Mutating an antibody against a DUF4258 protein

We start with an antibody Fv that sits on a largely acidic face of its target, a DUF4258 domain-containing protein from Entotheonella, possibly just one domain of it. All structures and binding outcomes here are computed predictions, not laboratory measurements.

The target: MQWPDWWEWELEISPHVEKRMGDRDFTEIDLRTMLENADAYRTDVVEGRWLIETQHRRNRWHVIVEPDPVESLLVVITAYPVDR

The starting design: VH: DVQLQESGPSLVKPSQTLSLTCSVTGDSESVRAWSWIRKFPGNRLEYMGYVRYDGGTYYNPSLKSRISITRDTSKNQYYLDLNSVTTEDTATYYCANRKRTYWGQGTLVTVSA VL: DIVLTQSPATLSVTPGNSVSLSCRASQSVGKFFHWYQQKSHESPRLLIKAASKRASGIPSRFSGSGSGTDFTLSINSVETEDFGMYFCQQSFMRPLTFGGGTKLEIK

Predicted starting complex, target first:
Amino acid sequence: MQWPDWWEWELEISPHVEKRMGDRDFTEIDLRTMLENADAYRTDVVEGRWLIETQHRRNRWHVIVEPDPVESLLVVITAYPVDR
Amino acid sequence: DVQLQESGPSLVKPSQTLSLTCSVTGDSESVRAWSWIRKFPGNRLEYMGYVRYDGGTYYNPSLKSRISITRDTSKNQYYLDLNSVTTEDTATYYCANRKRTYWGQGTLVTVSA
Amino acid sequence: DIVLTQSPATLSVTPGNSVSLSCRASQSVGKFFHWYQQKSHESPRLLIKAASKRASGIPSRFSGSGSGTDFTLSINSVETEDFGMYFCQQSFMRPLTFGGGTKLEIK
Repeated sequence: MQWPDWWEWELEISPHVEKRMGDRDFTEIDLRTMLENADAYRTDVVEGRWLIETQHRRNRWHVIVEPDPVESLLVVITAYPVDR
Repeated sequence: DVQLQESGPSLVKPSQTLSLTCSVTGDSESVRAWSWIRKFPGNRLEYMGYVRYDGGTYYNPSLKSRISITRDTSKNQYYLDLNSVTTEDTATYYCANRKRTYWGQGTLVTVSA
Repeated sequence: DIVLTQSPATLSVTPGNSVSLSCRASQSVGKFFHWYQQKSHESPRLLIKAASKRASGIPSRFSGSGSGTDFTLSINSVETEDFGMYFCQQSFMRPLTFGGGTKLEIK
């Protein structure tokens, strides 16, 4: 699979995801692993955002990201498990 | 063309608060997060934290209870406050953008009685 | 915290010769890895981003390679202006961490 240029940008963590990690829903390494193991991506319903399809702990997960071209950062907006 | 410049006192007494300012000039729209990084004697670099244009912050856990990074967007100025300093906080302090492509000149702060 | 170990601590080289600097991470950082140069009395300057991409304005004699845990900065035909400190840095996980530096000096 060929990823967009922004796939290689440094991560930035949204306040929502900061809270989720503080609540121990997942760790920063879990987030990084989910992105590294991603098997598909597509545009999200919110313009400028992308939905990343992956797995975590044997569940399907979506990670929503938003590229920031001004700083060349990939902002992780949210991450959540989904049912198939 | 972004220029960053640190300013503040060069000498701070132990137990006081170290306060520094980063002034940003030039194409300030190309910088949306501002970091502080310090270099200790002996060439050890430490990433201290950043503040974003939207007010969000990140602080290195090693400094969490002592550090505050704030901004005044109307002045294009960004501030570091480090509380309760000791001689081990003696370092050259740099401001930089989040992606570290622009750096200030650095300012040496000595913590001494 | 991810620890970066640079080697050697000091590297002596005659101008015109080529050198390689090594940095090893305590865990994989993928390609979220960068190299900086700092000359005496100057601020750090970004040389290589994302393991292998030269930053704007950096001469082609500088190149980076590696991924995961083992990274190399190569300087082909060292010039006199290249002497100084070189630091590696990871941006995979916060806090961002730097290596201890390699001093490049004239032989």

Numbering runs sequentially along each chain, and residues labelled heavy or light are the antibody's. The heavy loops meet target E10, E12 and the stretch from D68 to L73. The light loops also reach E10, along with helical residues such as E18, E28 and R32. Each candidate is built on and compared with the best design so far, our reference.

We begin with heavy E29L and light S91L. The glutamate grazes target V70, while the serine packs on target E10 and hydrogen-bonds to it. With these mutations, predicted binding weakens sharply, and no reliable pose emerges. Leucine cannot hydrogen-bond to a carboxylate and may crowd it, though either mutation could be responsible.

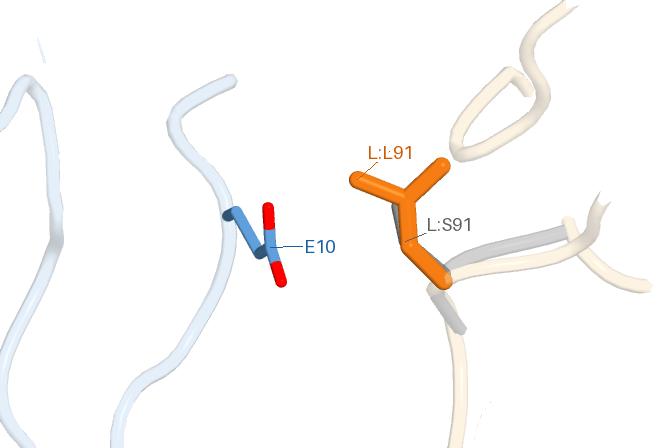
Light S91L beside target E10, with the old side chain gray, the new one orange and the target blue. Each close-up shows one of several predicted models, with close polar atoms joined by dashes; the discussion ignores those that don't recur across predictions.

Next is light F32W, where phenylalanine lies against target E8, E10 and R32. The predicted effect on binding is about nil. Tryptophan keeps the packing on E10 and hydrogen-bonds to the backbone of E8 and W9, perhaps just offsetting the packing it gives up. We keep phenylalanine.

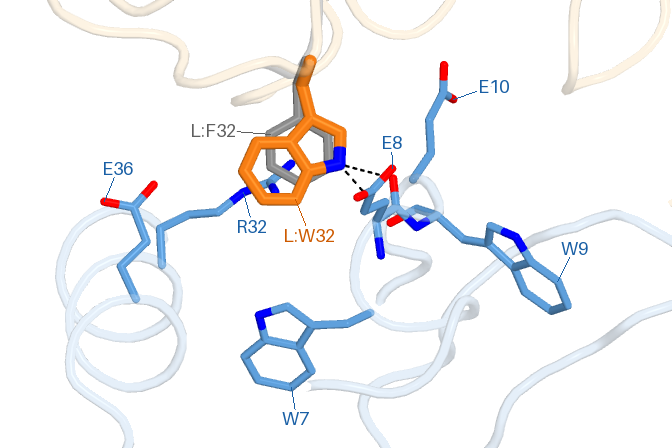
Light F32W with target W7, E8, W9, E10, R32 and E36.

Now take heavy V31R with light F92N. The valine brushes target E71; the phenylalanine packs on target R32 and bonds to it through its own backbone. Relative to the reference, this probably binds about the same. Asparagine retains the backbone bond, the new arginine hardly engages, and heavy R32 trades its salt bridge with target D68 for one with E71. Gains and losses may cancel, and the reference stays.

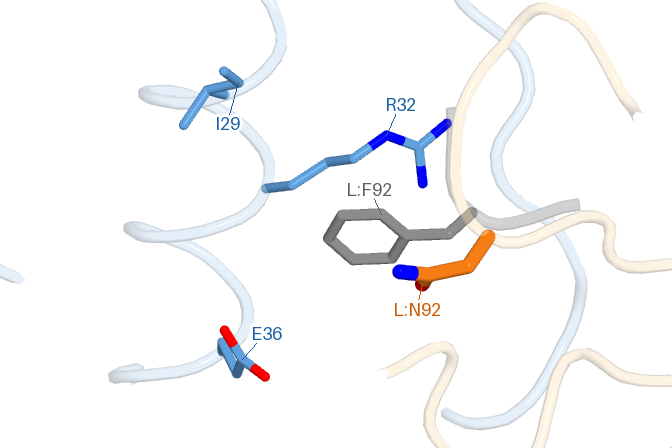
Light F92N with target I29, R32 and E36.

Consider heavy S30L with heavy R98L. The serine skims target V70 and E71. The arginine forms salt bridges with target E10 and E12, bonds to the backbone of L11 and packs on L73. After these mutations, the antibody likely binds far more loosely, with no dependable pose. Removing a positive charge from between acids is the natural suspect, though it is not tested alone.

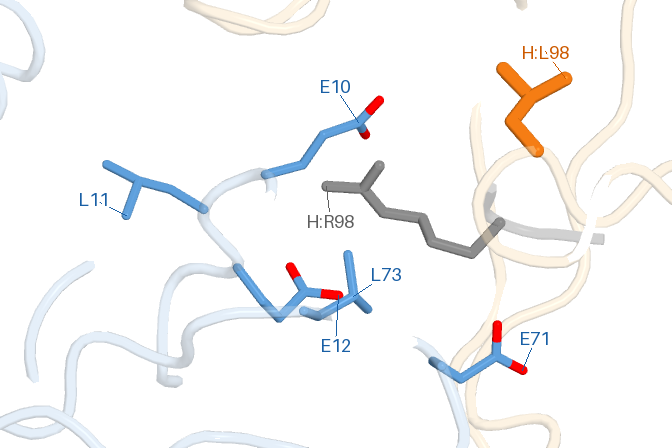
Heavy R98L, laid onto the earlier pose, with target E10, L11, E12, E71 and L73.

Heavy R98H changes the same arginine, alongside heavy K99Y, whose lysine lightly touches target V70, E71 and S72. Here the computed verdict is strongly unfavorable, and the pose is again uncertain. Histidine is shorter and mostly neutral, so it plausibly fails to span the acids. Losing lysine's charge may add to the damage.

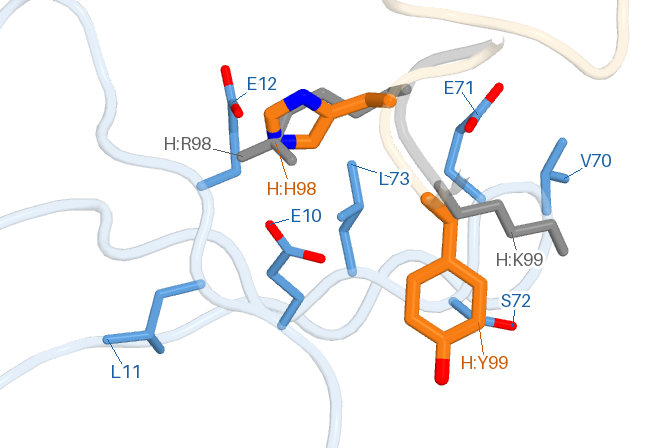
Heavy R98H and K99Y with target E10 to E12 and V70 to L73.

We turn to heavy S30T and heavy R32S. The serine makes only glancing contact, but the arginine pairs with target D68, packs on V70 and E71, and bonds to E71 through its backbone. These mutations greatly weaken predicted binding and leave no trustworthy pose. Serine's lack of reach and charge may matter, but we cannot clear the threonine.

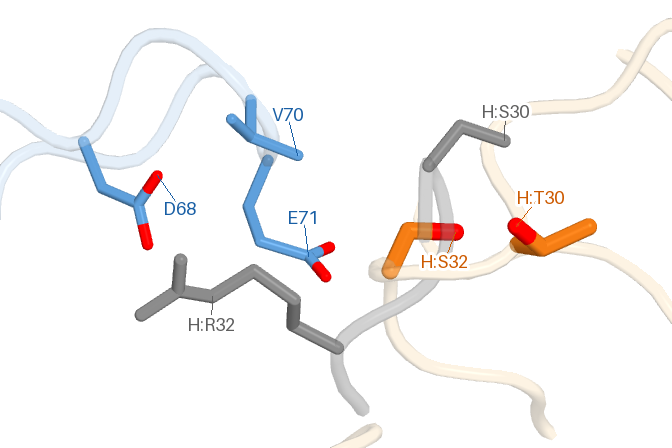
Heavy R32S and S30T with target D68, V70 and E71.

Then come heavy Y53K and light M93L. The tyrosine has no steady contact, and the methionine rests on target E28 and I29. With this pair, predicted binding improves greatly, and both mutations enter the reference. Leucine keeps methionine's partners, and lysine finds no steady one. Nearby, light S91 gains a backbone bond to target R32, and light R94 now packs on E28. Leucine may settle that loop, or added positive charge may suit the acidic surface; we cannot apportion the credit.

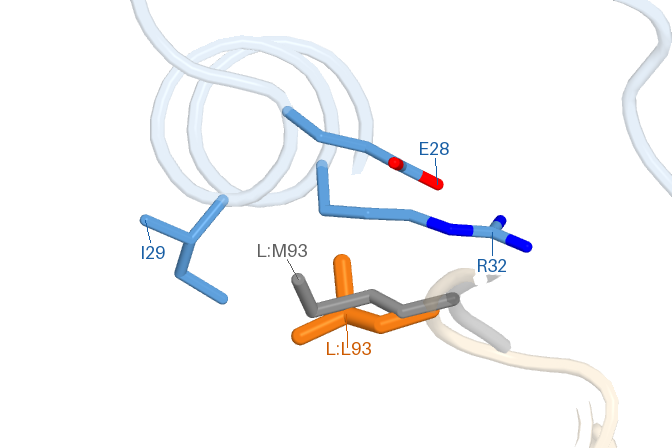
Light M93L with target E28, I29 and R32.

Next we have heavy V31I and heavy R32Q. In this reference the valine brushes target E71, while the arginine packs on V70 and E71 and keeps its backbone bond. The predicted effect is unfavorable. Isoleucine remains peripheral, and glutamine holds E71 but loses V70. That loss, or the missing charge, may explain the decline.

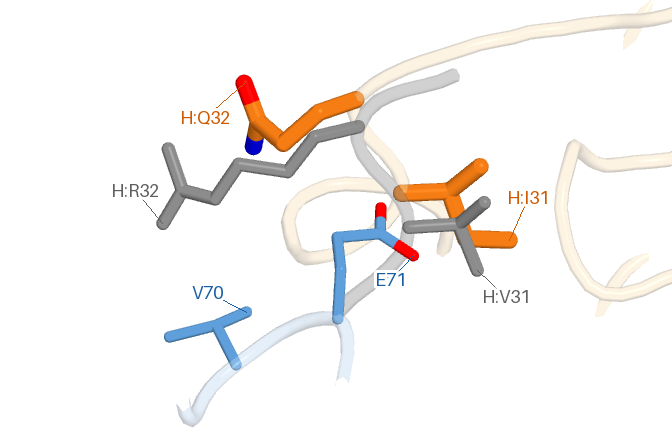
Heavy R32Q and V31I with target V70 and E71.

Heavy R32P alters that arginine again, together with heavy R52E, where arginine packs on target E12 and forms a salt bridge with it. Against the reference, this probably binds much worse. Proline, lacking a backbone NH, scarcely contacts E71. The new glutamate faces E12, and heavy Y50 and R98 lose their bonds to that acid. Repulsion plausibly disturbs the network, though proline may contribute.

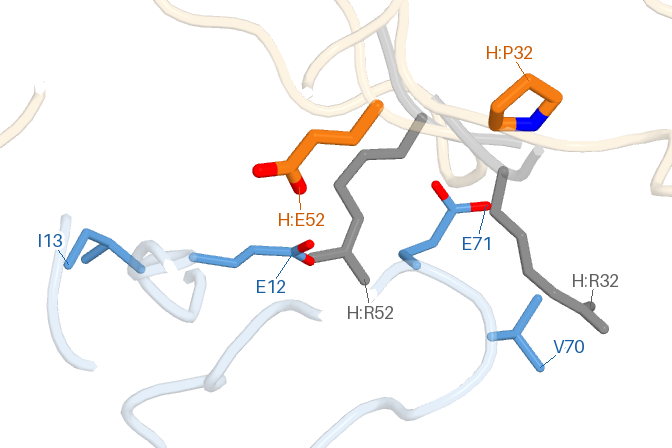
Heavy R52E and R32P with target E12, I13, V70 and E71.

Light F32W returns, now with light R94K. The phenylalanine packs on target E10 and R32. The arginine packs on target I13 and E28, forms salt bridges with E18 and E28, and bonds to E28 through its backbone. After these mutations, binding is likely far looser, with no convincing pose. Tryptophan was tolerated in the starting design, so suspicion falls on lysine, which keeps the charge but lacks arginine's broad hydrogen-bonding tip.

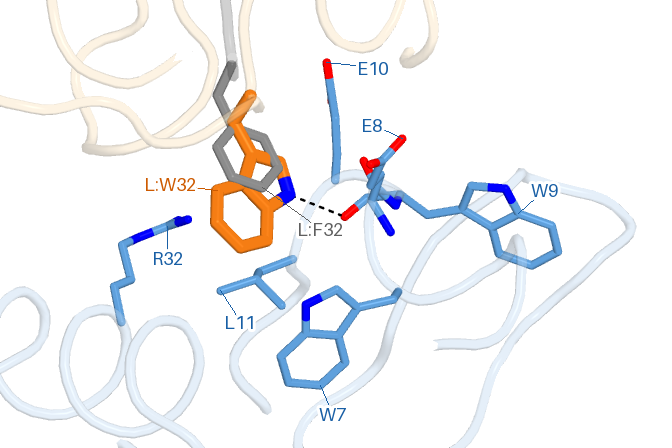
Light F32W with target W7 to L11 and R32.

Light R94G, on its own, removes that arginine's side chain from among target I13, E18 and E28. The computed verdict is heavily unfavorable, and no pose is secure. This isolates the position's importance, probably through its salt bridges and packing, although glycine may also loosen the loop.

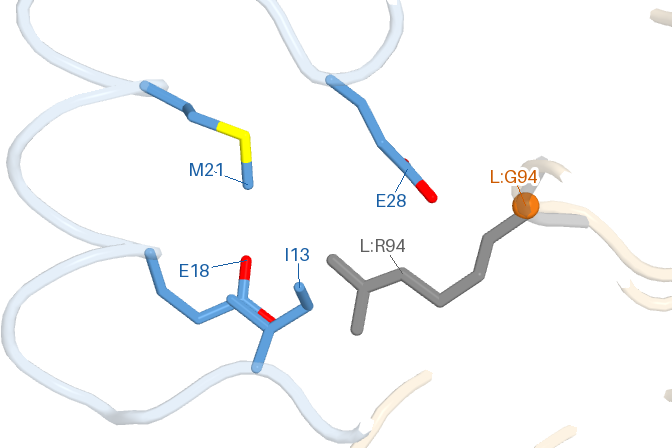
Light R94G, laid onto the earlier pose, with target I13, E18, M21 and E28.

Now consider light F92Y. In this reference, phenylalanine packs on target I29, R32 and E36, with its backbone bonded to R32. The mutation improves predicted binding, and we carry it forward. Tyrosine preserves the contacts with R32 and E36 and adds a hydrogen bond to E36. Since the asparagine candidate held level without a ring, the gain likely comes from the hydroxyl reaching that acid.

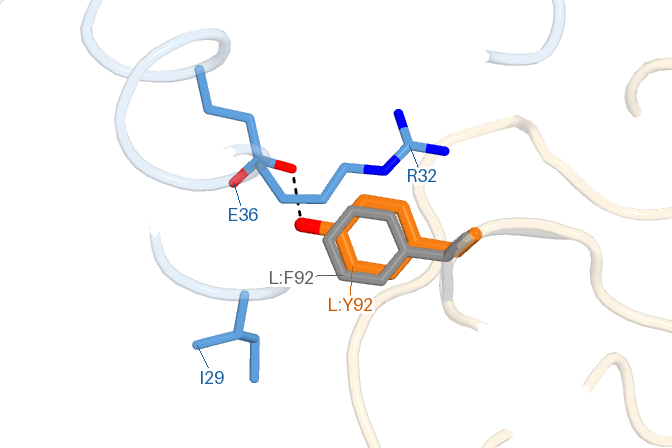
Light F92Y with target I29, R32 and E36.

We move to heavy V31S and heavy G56S. The valine grazes target E71, and the glycine has no steady partner. With these mutations, predicted binding improves, and both join the reference. The serines only brush the target, position 31 at V70 and E71 and position 56 at P15. However, heavy R52 gains a salt bridge with E18 and heavy K53 with D68, while heavy R32 loses its backbone bond. The benefit may be indirect, and neither serine can claim it alone.

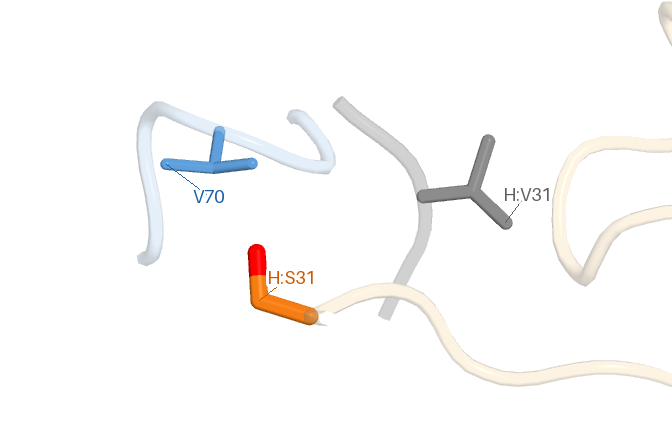
Heavy V31S near target V70, with the old binder laid onto the new pose.

Take heavy R32G with heavy R52N. The first arginine packs on target E71; the second pairs with E12 and E18 and bonds to the backbone of I13. The predicted effect on binding is unfavorable. Glycine makes a backbone bond to E71, asparagine only just reaches E12, and heavy K53 loses D68. The lost salt bridges are a likely cause.

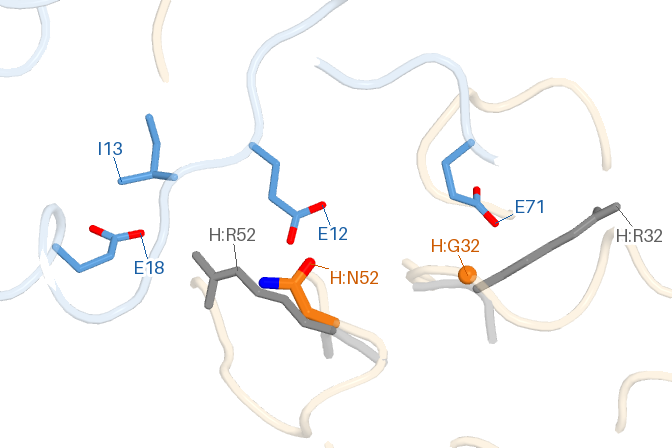
Heavy R52N and R32G with target E12, I13, E18 and E71.

Heavy R32H comes with light R94I, replacing the arginines at target E71 and at target I13, E18 and E28. Relative to the reference, this probably binds far worse. Histidine still packs on E71. Isoleucine keeps the packing and backbone bond at E28 but loses I13 and the salt bridges. That fits a need for arginine here, though histidine may share the blame.

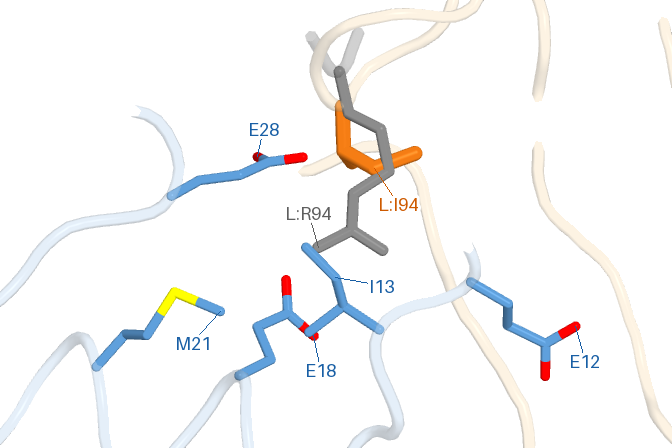
Light R94I with target E12, I13, E18, M21 and E28.

Our best design carries heavy V31S, Y53K and G56S with light F92Y and M93L. It has a confidently modelled interface and is predicted to bind far better than the start.

Its sequence: VH: DVQLQESGPSLVKPSQTLSLTCSVTGDSESSRAWSWIRKFPGNRLEYMGYVRKDGSTYYNPSLKSRISITRDTSKNQYYLDLNSVTTEDTATYYCANRKRTYWGQGTLVTVSA VL: DIVLTQSPATLSVTPGNSVSLSCRASQSVGKFFHWYQQKSHESPRLLIKAASKRASGIPSRFSGSGSGTDFTLSINSVETEDFGMYFCQQSYLRPLTFGGGTKLEIK

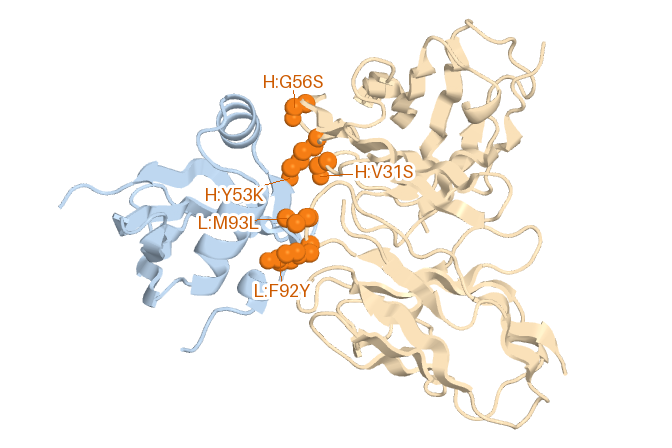
The final complex, target pale blue and binder pale orange, with side chains that differ from the start as orange spheres.

So what does this target want? The predictions favor long, positive side chains against its acids. The clearest case is arginine at light 94, spanning target E18 and E28. Arginines at heavy 98 and 52 appear to anchor E10, E12 and E18, supported by heavy R100, while heavy K53 reaches D68. Heavy R32 also seems worth keeping beside E71, although heavy 32, 52 and 98 were only changed alongside other mutations.

Around these charges, the predictions favor small, polar light S91 at target E10, tyrosine at light 92 to reach E36, and leucine at light 93 against E28 and I29, the last supported only as part of a pair. They argue against shortening or neutralizing the interface arginines, placing an acid opposite E12, or assuming that lysine can stand in for arginine.